The target was a FabA-like domain protein from Lactobacillus.

Target sequence: MNIKLFVNQNKAVDQVTINAAEIKQLTGNQSPLSLLDQVLEIDPGKSLVGLKNVSANESYFAGHFPGNPVMPGVLIIQTGIEAVQVLNGAKWHGKLSEIKKARFRKMVKPGDQLEIKISKKDSEIYEAKAMLNDDVACSVELLFS

Starting minibinder sequence: MTEEEIKKARKESQPLIDALEKAGPNTKLFKELTEILIKAAKSPEEFLKAFFNEGPDVEITND

Structure prediction before any mutation:
Amino acid sequence: MNIKLFVNQNKAVDQVTINAAEIKQLTGNQSPLSLLDQVLEIDPGKSLVGLKNVSANESYFAGHFPGNPVMPGVLIIQTGIEAVQVLNGAKWHGKLSEIKKARFRKMVKPGDQLEIKISKKDSEIYEAKAMLNDDVACSVELLFS
Amino acid sequence: MTEEEIKKARKESQPLIDALEKAGPNTKLFKELTEILIKAAKSPEEFLKAFFNEGPDVEITND
Repeated sequence: MNIKLFVNQNKAVDQVTINAAEIKQLTGNQSPLSLLDQVLEIDPGKSLVGLKNVSANESYFAGHFPGNPVMPGVLIIQTGIEAVQVLNGAKWHGKLSEIKKARFRKMVKPGDQLEIKISKKDSEIYEAKAMLNDDVACSVELLFS
Repeated sequence: MTEEEIKKARKESQPLIDALEKAGPNTKLFKELTEILIKAAKSPEEFLKAFFNEGPDVEITND
């Protein structure tokens, strides 16, 4: 299905595809630590679905670990934080204060594609899930102040 | 974690931080996230398994 068709027909502002350059502008993050590649769906103030393509050529694989490349869990979490920054917009000044219930169920490797799902649970609490196909590879609660 | 356990966690995570700084200049969010993850973990082993994603069924428990 072509995402353009959904956005174009009703001029709806809450069905938006956001690309990597726009994400960098919204978050203020820079390569190589602007990890979120695309926003596929966004419900402002509520939820977001984004995409992370795990490329073999990413900077963090040089030295982590020769012969066994695995995306560091901390960087999976940072991808989720970037998605929260996008969800709340460029003028949002929230600062990460706590991480709770971080679970890593699957190793993430070059060639994998992560679907990043963000849900706002409370005024300051966000649930982040990194999906590998239909499986939850990582889940975490992120608290911002 | 105790002060010595925190020092161990920082020491063993430093090579990734160094590699990212070599690849690009702006690591501020990553460093802040790393410190928050250190504070969330109960032990260096728990932190490092999560930090590096070193195997199935890794969990940070906040107490």

Nothing here was measured: the structures were predicted, and the effect of each replacement was inferred from the modelled interface.

## Mutant 1: N26W

Binder Asn26, in a loop, only grazed target Gly28 and Leu33. With tryptophan there, the mutant ranked lower than the starting design, which remained the working design.

Trp26 packed on target Leu33, but binder Leu20 and Thr27 lost their contacts with that residue. The large ring may have displaced existing packing instead of adding to it.

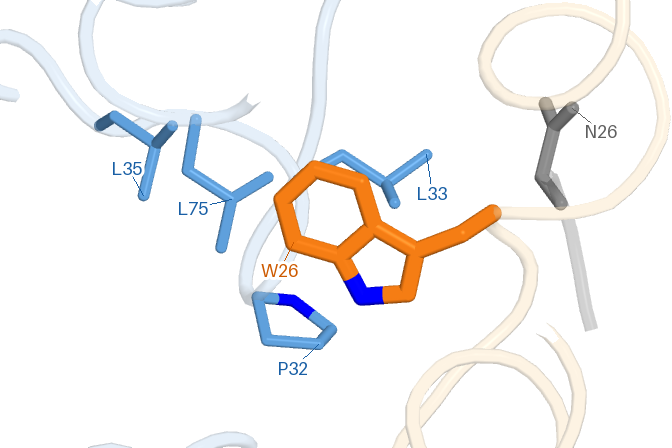
N26W beside target Pro32, Leu33, Leu35 and Leu75, with the old binder laid onto the new pose; in close-ups, old side chains are gray, new ones orange and target residues blue. These views use one predicted model apiece and draw its polar contacts as dashes; the description keeps to bonds found in a majority of the models.

## Mutant 2: I60D

Binder Ile60, in the strand, made a backbone hydrogen bond with target Ala102. The aspartate mutant was predicted to bind more weakly and was dropped.

It could not be placed reliably on the target. Isoleucine suits an extended backbone much better than aspartate does, so the replacement may have loosened the strand pairing.

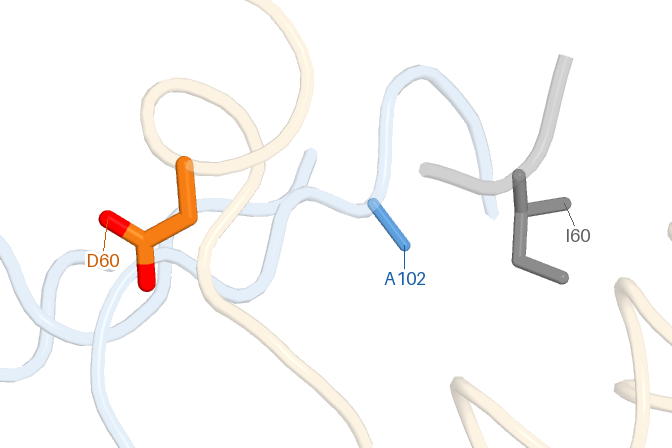
I60D near target Ala102, laid onto the earlier pose.

## Mutant 3: E32S, L33R, A50G, N53D

In the binder's second helix, Glu32 brushed target Lys95 and Leu33 packed on target Val74, Ile77, Gln78 and Ile81. Binder Ala50 and Asn53 hydrogen-bonded to the backbone of target Gly73 and Met71, respectively. The calculation strongly disfavored this mutant.

No dependable pose emerged. Arginine against a largely hydrophobic patch was a plausible cause, though none of the replacements was tested alone.

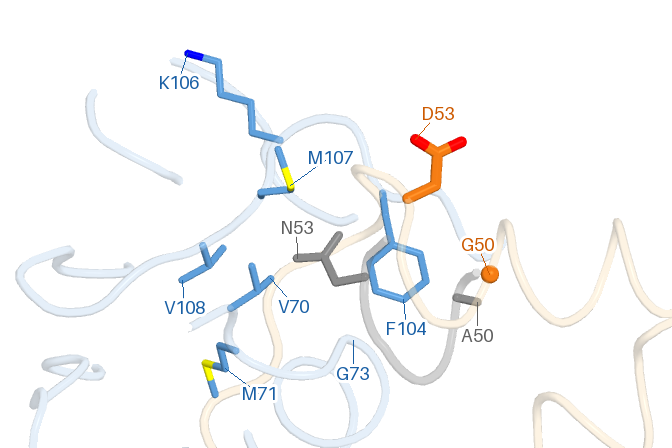
N53D and A50G on the earlier pose, near target Val70, Met71, Gly73 and Phe104.

## Mutant 4: L37K, F52Y, E54Y, E59Q

Binder Leu37 lay against target Val74 and Ile99, and binder Phe52 against target His64 and Phe65. The binder's Glu54 skimmed target Phe65, while its Glu59 formed a salt bridge with target Arg103. The mutant ranked far worse.

Its position on the target was uncertain. Burying a lysine and neutralizing a salt-bridge partner could both have been costly.

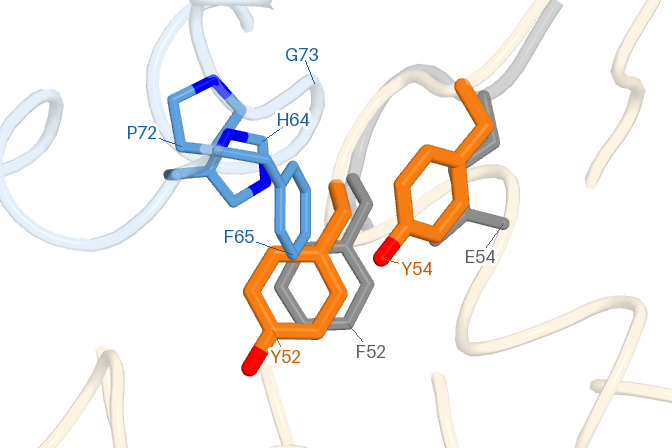
F52Y and E54Y with target His64, Phe65, Pro72 and Gly73.

## Mutant 5: E32Y, L33F, E59Q

These replacements altered binder Glu32 at the fringe near target Lys95, binder Leu33 on the target helix bearing Val74 and Ile81, and the binder glutamate paired with target Arg103. The modelled interface deteriorated.

The pose was too uncertain to read contacts from. Phenylalanine kept position 33 hydrophobic, so its shape or either accompanying replacement may have been responsible.

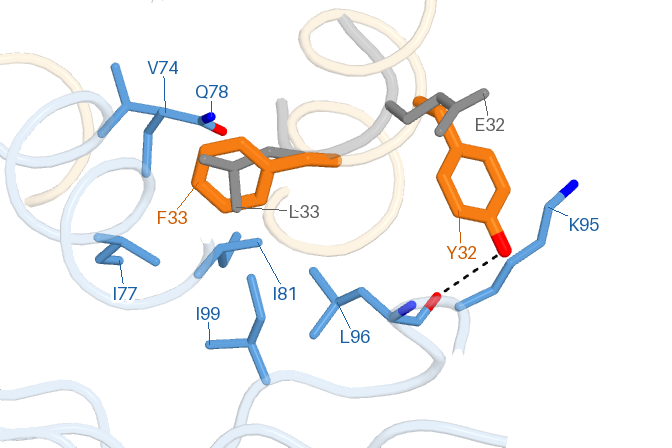
L33F and E32Y near target Val74, Ile77, Ile81 and Lys95.

## Mutant 6: L16R, E32N, A50R

Binder Leu16, in the first helix, rested on target Tyr60 and Pro72. The binder's Glu32 was peripheral, and its Ala50, in the third helix, sat against target Phe104. Predicted binding was much weaker.

No trustworthy complex was obtained. Long, charged arginines probably fitted poorly where nonpolar side chains had met the target's rings.

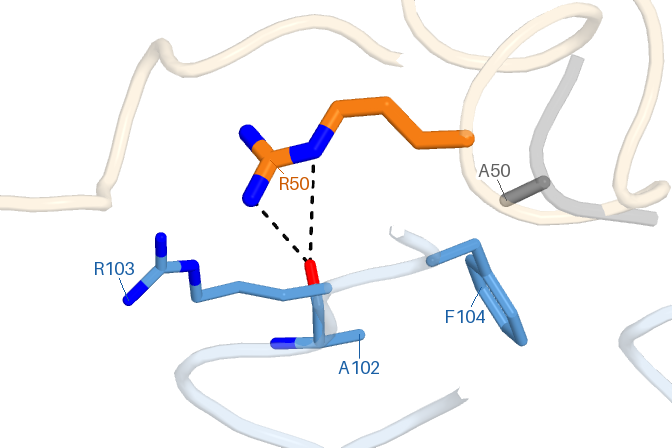
A50R beside target Ala102, Arg103 and Phe104.

## Mutant 7: L16G, L20P, N53D, E54R

Binder Leu16 and Leu20 together covered target Tyr60, Pro72 and Leu33. In the loop before the binder's strand, Asn53 packed on target Val70 and Pro72, and Glu54 lightly touched target Phe65. This mutant ranked far lower.

It had no reliable pose. Glycine and proline both tend to destabilize helices, so the first helix may have lost its shape along with its leucines.

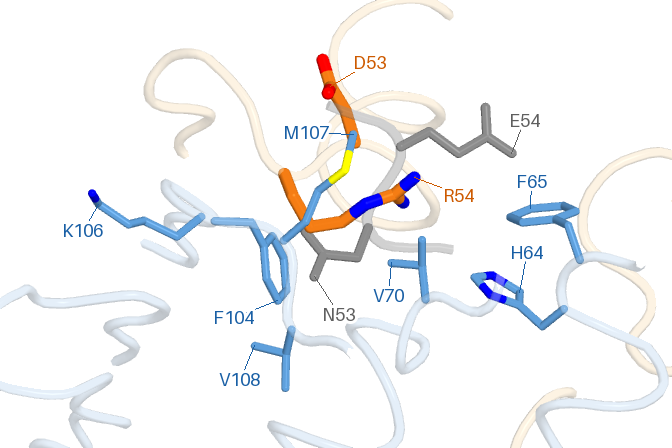
N53D and E54R near target His64, Phe65, Val70 and Phe104.

## Mutant 8: L16A, L20G, F30M, L33Q

Besides the same first-helix leucines, this mutant replaced binder Phe30, which covered target Leu33, Val74 and Leu75, and binder Leu33, which reached target Ile77 and Ile81. The modelled interface deteriorated sharply.

The binder's placement was unresolved, probably because so much hydrophobic surface had been removed from both helices at once.

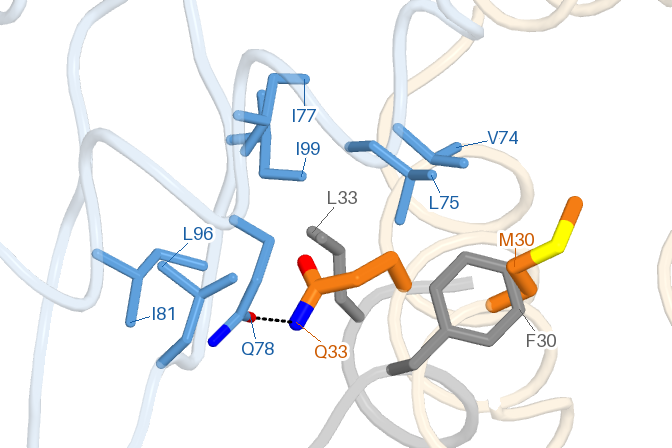
L33Q and F30M with target Val74, Leu75, Ile77 and Ile81.

## Mutant 9: L16V, L29Q, A40I, A50W

Binder Leu16 met target Tyr60 and Pro72, and binder Leu29 met target Gln78 and Ile81. The binder's Ala40 just reached target Ile99, and its Ala50 contacted target Gly73 and Phe104. The combination was disfavored, leaving the starting design still in place.

Binder Val16 kept only target Pro72, and binder Gln29 traded its packing for a hydrogen bond to target Gln78. The binder's Ile40 added little, while its Trp50 stayed on target Phe104 but lost the backbone bond to Gly73. These losses may have outweighed new contacts with target Pro32.

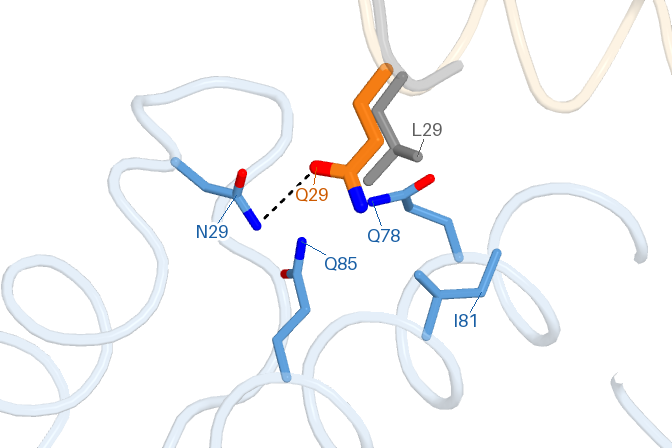
L29Q among target Asn29, Gln78, Ile81 and Gln85.

## Mutant 10: L29M

Binder Leu29, in the second helix, packed on target Gln78 and Ile81. The methionine mutant was predicted to bind more tightly and became the working design.

Binder Met29 only grazed target Asn29 and Gln85. Binder Ala40 settled onto target Ile99, but binder Asp57 lost its bonds to target Phe104 and Arg105. The contacts did not explain the gain.

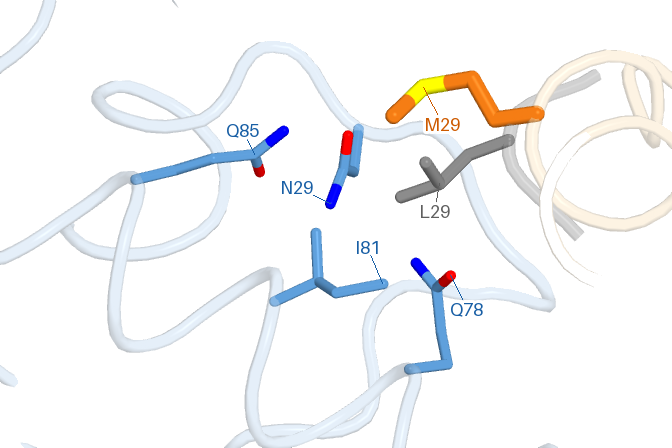
L29M among target Asn29, Gln78, Ile81 and Gln85.

## Mutant 11: E59D

Binder Glu59 reached from the strand to form a salt bridge with target Arg103. Shortened to aspartate, it gave a mutant that ranked worse and was not kept.

Asp59 still packed on target Arg103 but paired its charge with target Arg105. Binder Asn62 also lost its hydrogen bond to the backbone of target Ile99, which may have been the cost in this background.

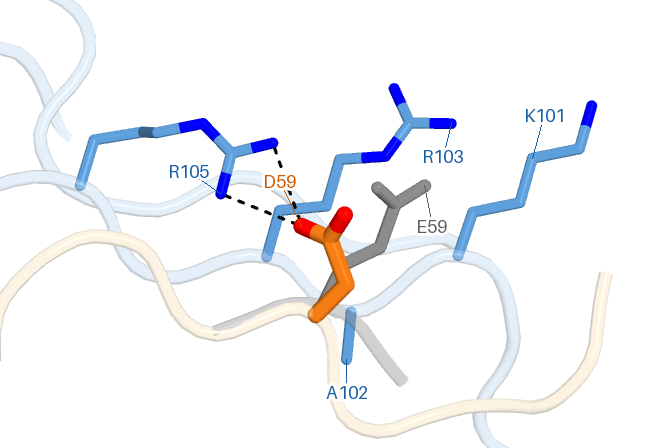
E59D with target Lys101, Ala102, Arg103 and Arg105.

## Mutant 12: M29D, F51A, V58I

Binder Met29 lay loosely by target Asn29 and Gln85. Binder Phe51 made backbone hydrogen bonds with target Gly73 and Val74 and packed on the latter, while binder Val58 paired with the backbone of target Phe104. Binding was predicted to be far weaker.

No convincing pose was found. Losing the ring over target Val74 or adding a charge at binder position 29 seemed likelier causes than the conservative V58I.

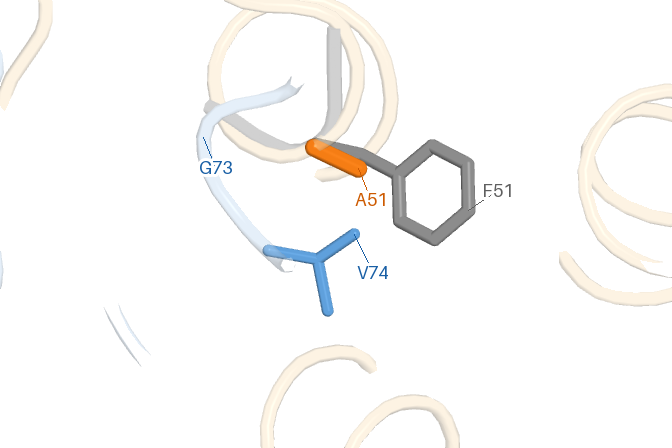
F51A beside target Gly73 and Val74.

## Mutant 13: F51Y, E54D, D57G

Binder Phe51 sat on target Gly73 and Val74. In the following binder loop, Glu54 now packed on target Phe65, and Asp57 brushed target Phe104 and Arg105. The mutant ranked lower and was set aside.

Binder Tyr51 preserved the phenylalanine's contacts, and binder Gly57 made a backbone bond with target Phe104. The shorter Asp54 no longer held target Phe65, a possible reason for the decline.

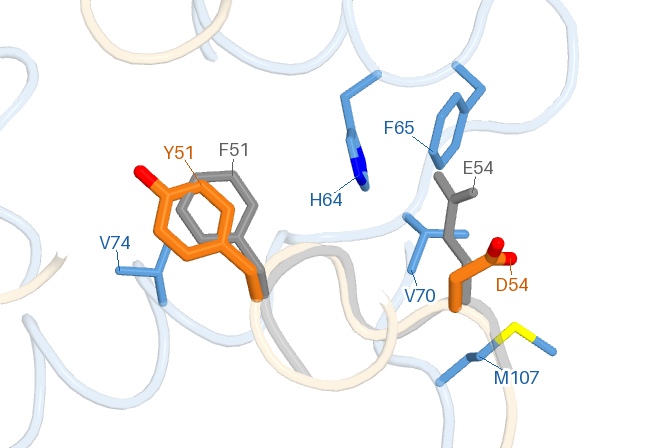
F51Y and E54D with target His64, Phe65, Val70 and Val74.

## Mutant 14: F30R, F51L, F52L

All the replaced residues were binder phenylalanines: Phe30 on target Leu33, Val74 and Leu75, Phe51 on target Val74, and Phe52 on target His64. The calculation heavily disfavored the mutant.

Its binding mode could not be established. Arginine facing nonpolar residues was the obvious chemical mismatch, although the smaller leucines may also have left gaps.

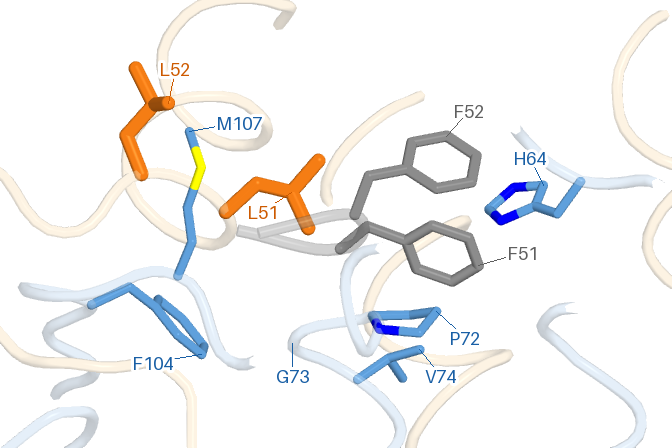
F52L and F51L on the earlier pose, near target His64, Pro72, Gly73 and Val74.

## Mutant 15: P25A, F51Y, D57G

Binder Pro25, in the loop between the first two helices, skimmed target Ser31 and Pro32. Its replacement was combined with those of binder Phe51, on target Val74, and binder Asp57, near target Phe104. The modelled interface improved, and all three replacements entered the working design.

Binder Ala25 packed on target Pro32 and Leu33, binder Tyr51 kept the existing contacts, and binder Gly57 stayed marginal. Mutant 13 had shared F51Y and D57G, so the difference lay in gaining Ala25, retaining Glu54, or both. Removing the proline may have let the loop settle closer.

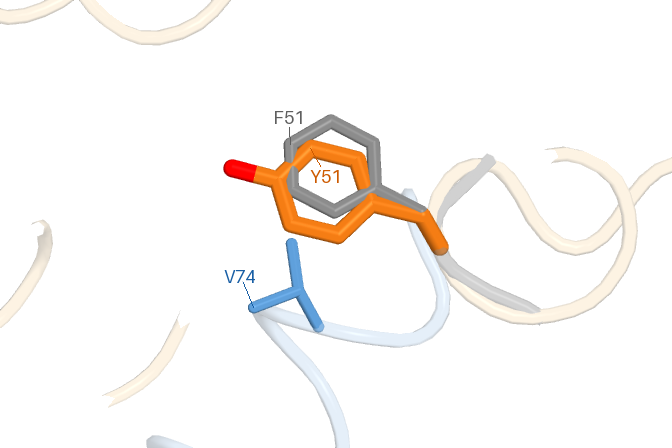
F51Y beside target Val74.

## Mutant 16: A19L, F30L, E59D, T61E

Binder Ala19, in the first helix, had no stable target contact, whereas binder Phe30 covered target Leu33, Val74 and Leu75. In the binder's strand, Glu59 paired with target Arg103 and Thr61 grazed target Lys101. This mutant was predicted to bind much more tightly and was carried forward whole.

Binder Leu19 reached target Tyr60 and Ala62, and binder Leu30 kept the phenylalanine's partners. The binder's Asp59 paired with target Arg105, and its Glu61 brushed target Lys100. Binder Leu20 regained target Tyr60, and binder Asn62 regained its bond to target Ile99.

Extra hydrophobic coverage was a plausible reason, but no replacement could be credited individually. E59D had been disfavored alone, so it either depended on its background or was outweighed here.

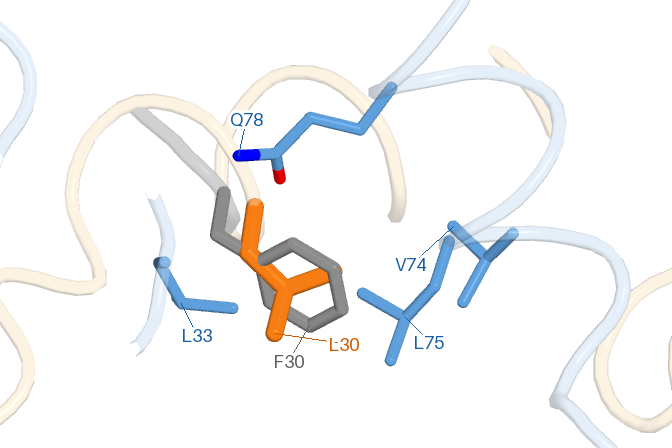
F30L with target Leu33, Val74, Leu75 and Gln78.

## Mutant 17: E46D

Binder Glu46, in the third helix, made no lasting contact with the target. The aspartate mutant ranked worse and was discarded.

Asp46 made none either, but binder Asn62 lost its bonds to the backbone of target Ile99 and Lys100 while other contacts formed. Any effect was presumably indirect, perhaps reflecting aspartate's lower helix propensity.

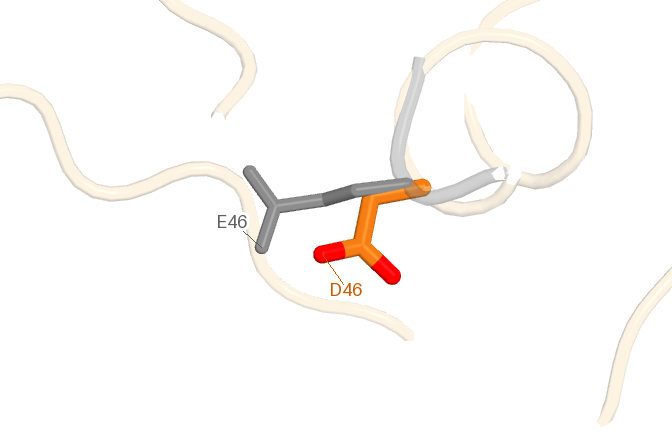
E46D, with no target residue close enough to be drawn.

## Mutant 18: L20Q, L37Y, Y51F

Binder Leu20 packed on target Leu33 and Tyr60, binder Leu37 on target Ile77 and Ile99, and binder Tyr51 on target Val74. The modelled interface deteriorated greatly, and the working design was retained.

Binder Gln20 kept its partners and added a hydrogen bond to target Ser59. Binder Tyr37 added contacts with target Gly73 and Val74, and Phe51 matched the tyrosine it replaced. These contacts did not account for the large drop, though burying polar groups may have cost more than the new bonds repaid.

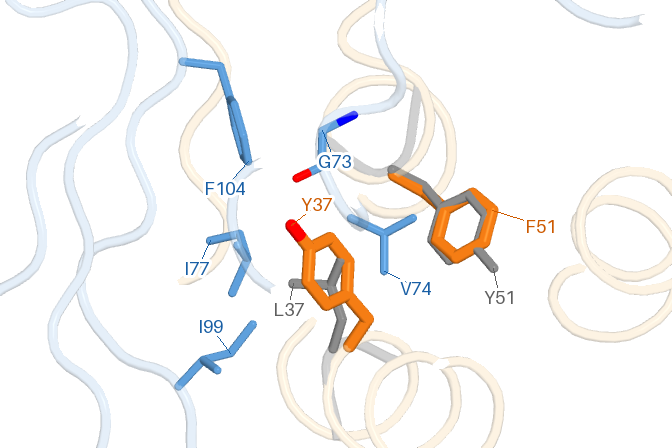
L37Y and Y51F with target Gly73, Val74, Ile77, Ile99 and Phe104.

## Mutant 19: A25D, I36V, N53E

Binder Ala25 sat on target Pro32 and Leu33, and binder Ile36 lay along the target strand from Leu96 to Ile99. Binder Asn53 now packed on target Phe104 and hydrogen-bonded to the backbone of target Lys106. The mutant ranked far lower and was not adopted.

It yielded no reliable pose. Carboxylates beside nonpolar residues, together with the shorter reach of valine, may have been responsible.

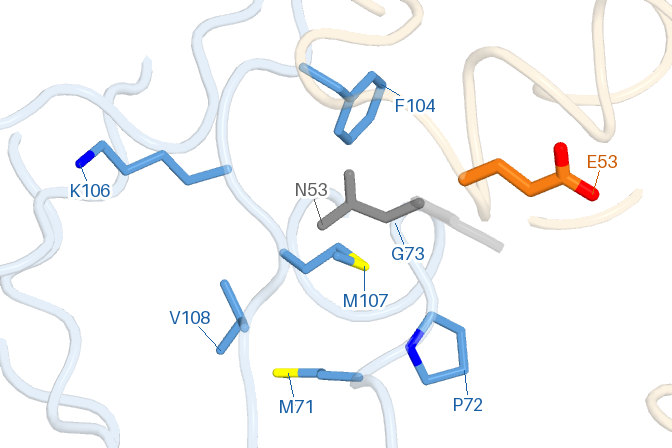
N53E on the earlier pose, near target Met71, Phe104, Lys106 and Met107.

## What the predictions favor

Mutant 16 was the best design overall, ranking far higher than the start with a confidently modelled interface. It carried A19L, P25A, L29M, F30L, F51Y, D57G, E59D and T61E.

Final sequence: MTEEEIKKARKESQPLIDLLEKAGANTKMLKELTEILIKAAKSPEEFLKAYFNEGPGVDIEND

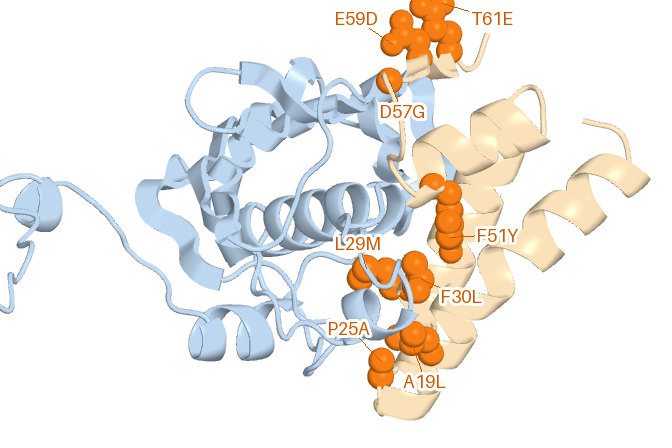
The final complex, with the target pale blue, the binder pale orange and side chains that differ from the start as orange spheres.

The predictions favored a broad hydrophobic face. Leucines at binder positions 16, 19 and 20, with a small Ala25, covered target Pro32, Leu33, Tyr60, Ala62 and Pro72. Binder Met29, Leu30, Leu33, Ile36 and Leu37 supplied aliphatic packing against the target's Val74–Ile81 helix and Leu96–Ile99 strand.

Further along the binder, the preferred designs kept alanine at 50 against target Phe104, and aromatic rings at 51 and 52 by target Val74 and His64. They also retained a neutral Asn53 and a Glu54 long enough to reach target Phe65.

The binder's strand paired through the backbone of Val58, Ile60 and Asn62 with target Phe104, Ala102 and Lys100, and appeared to need strand-forming residues such as isoleucine at 60. Acidic side chains suited this edge, where binder Asp59 and Asp63 met target Arg105 and Lys100.

The calculation disfavored mutants that put charged or polar groups into the hydrophobic face, glycine or proline into the helices, tryptophan at binder position 26, or aspartate at 46 or 60. Most replacements were tried in groups, so these patterns were firmer than the verdict on most individual residues.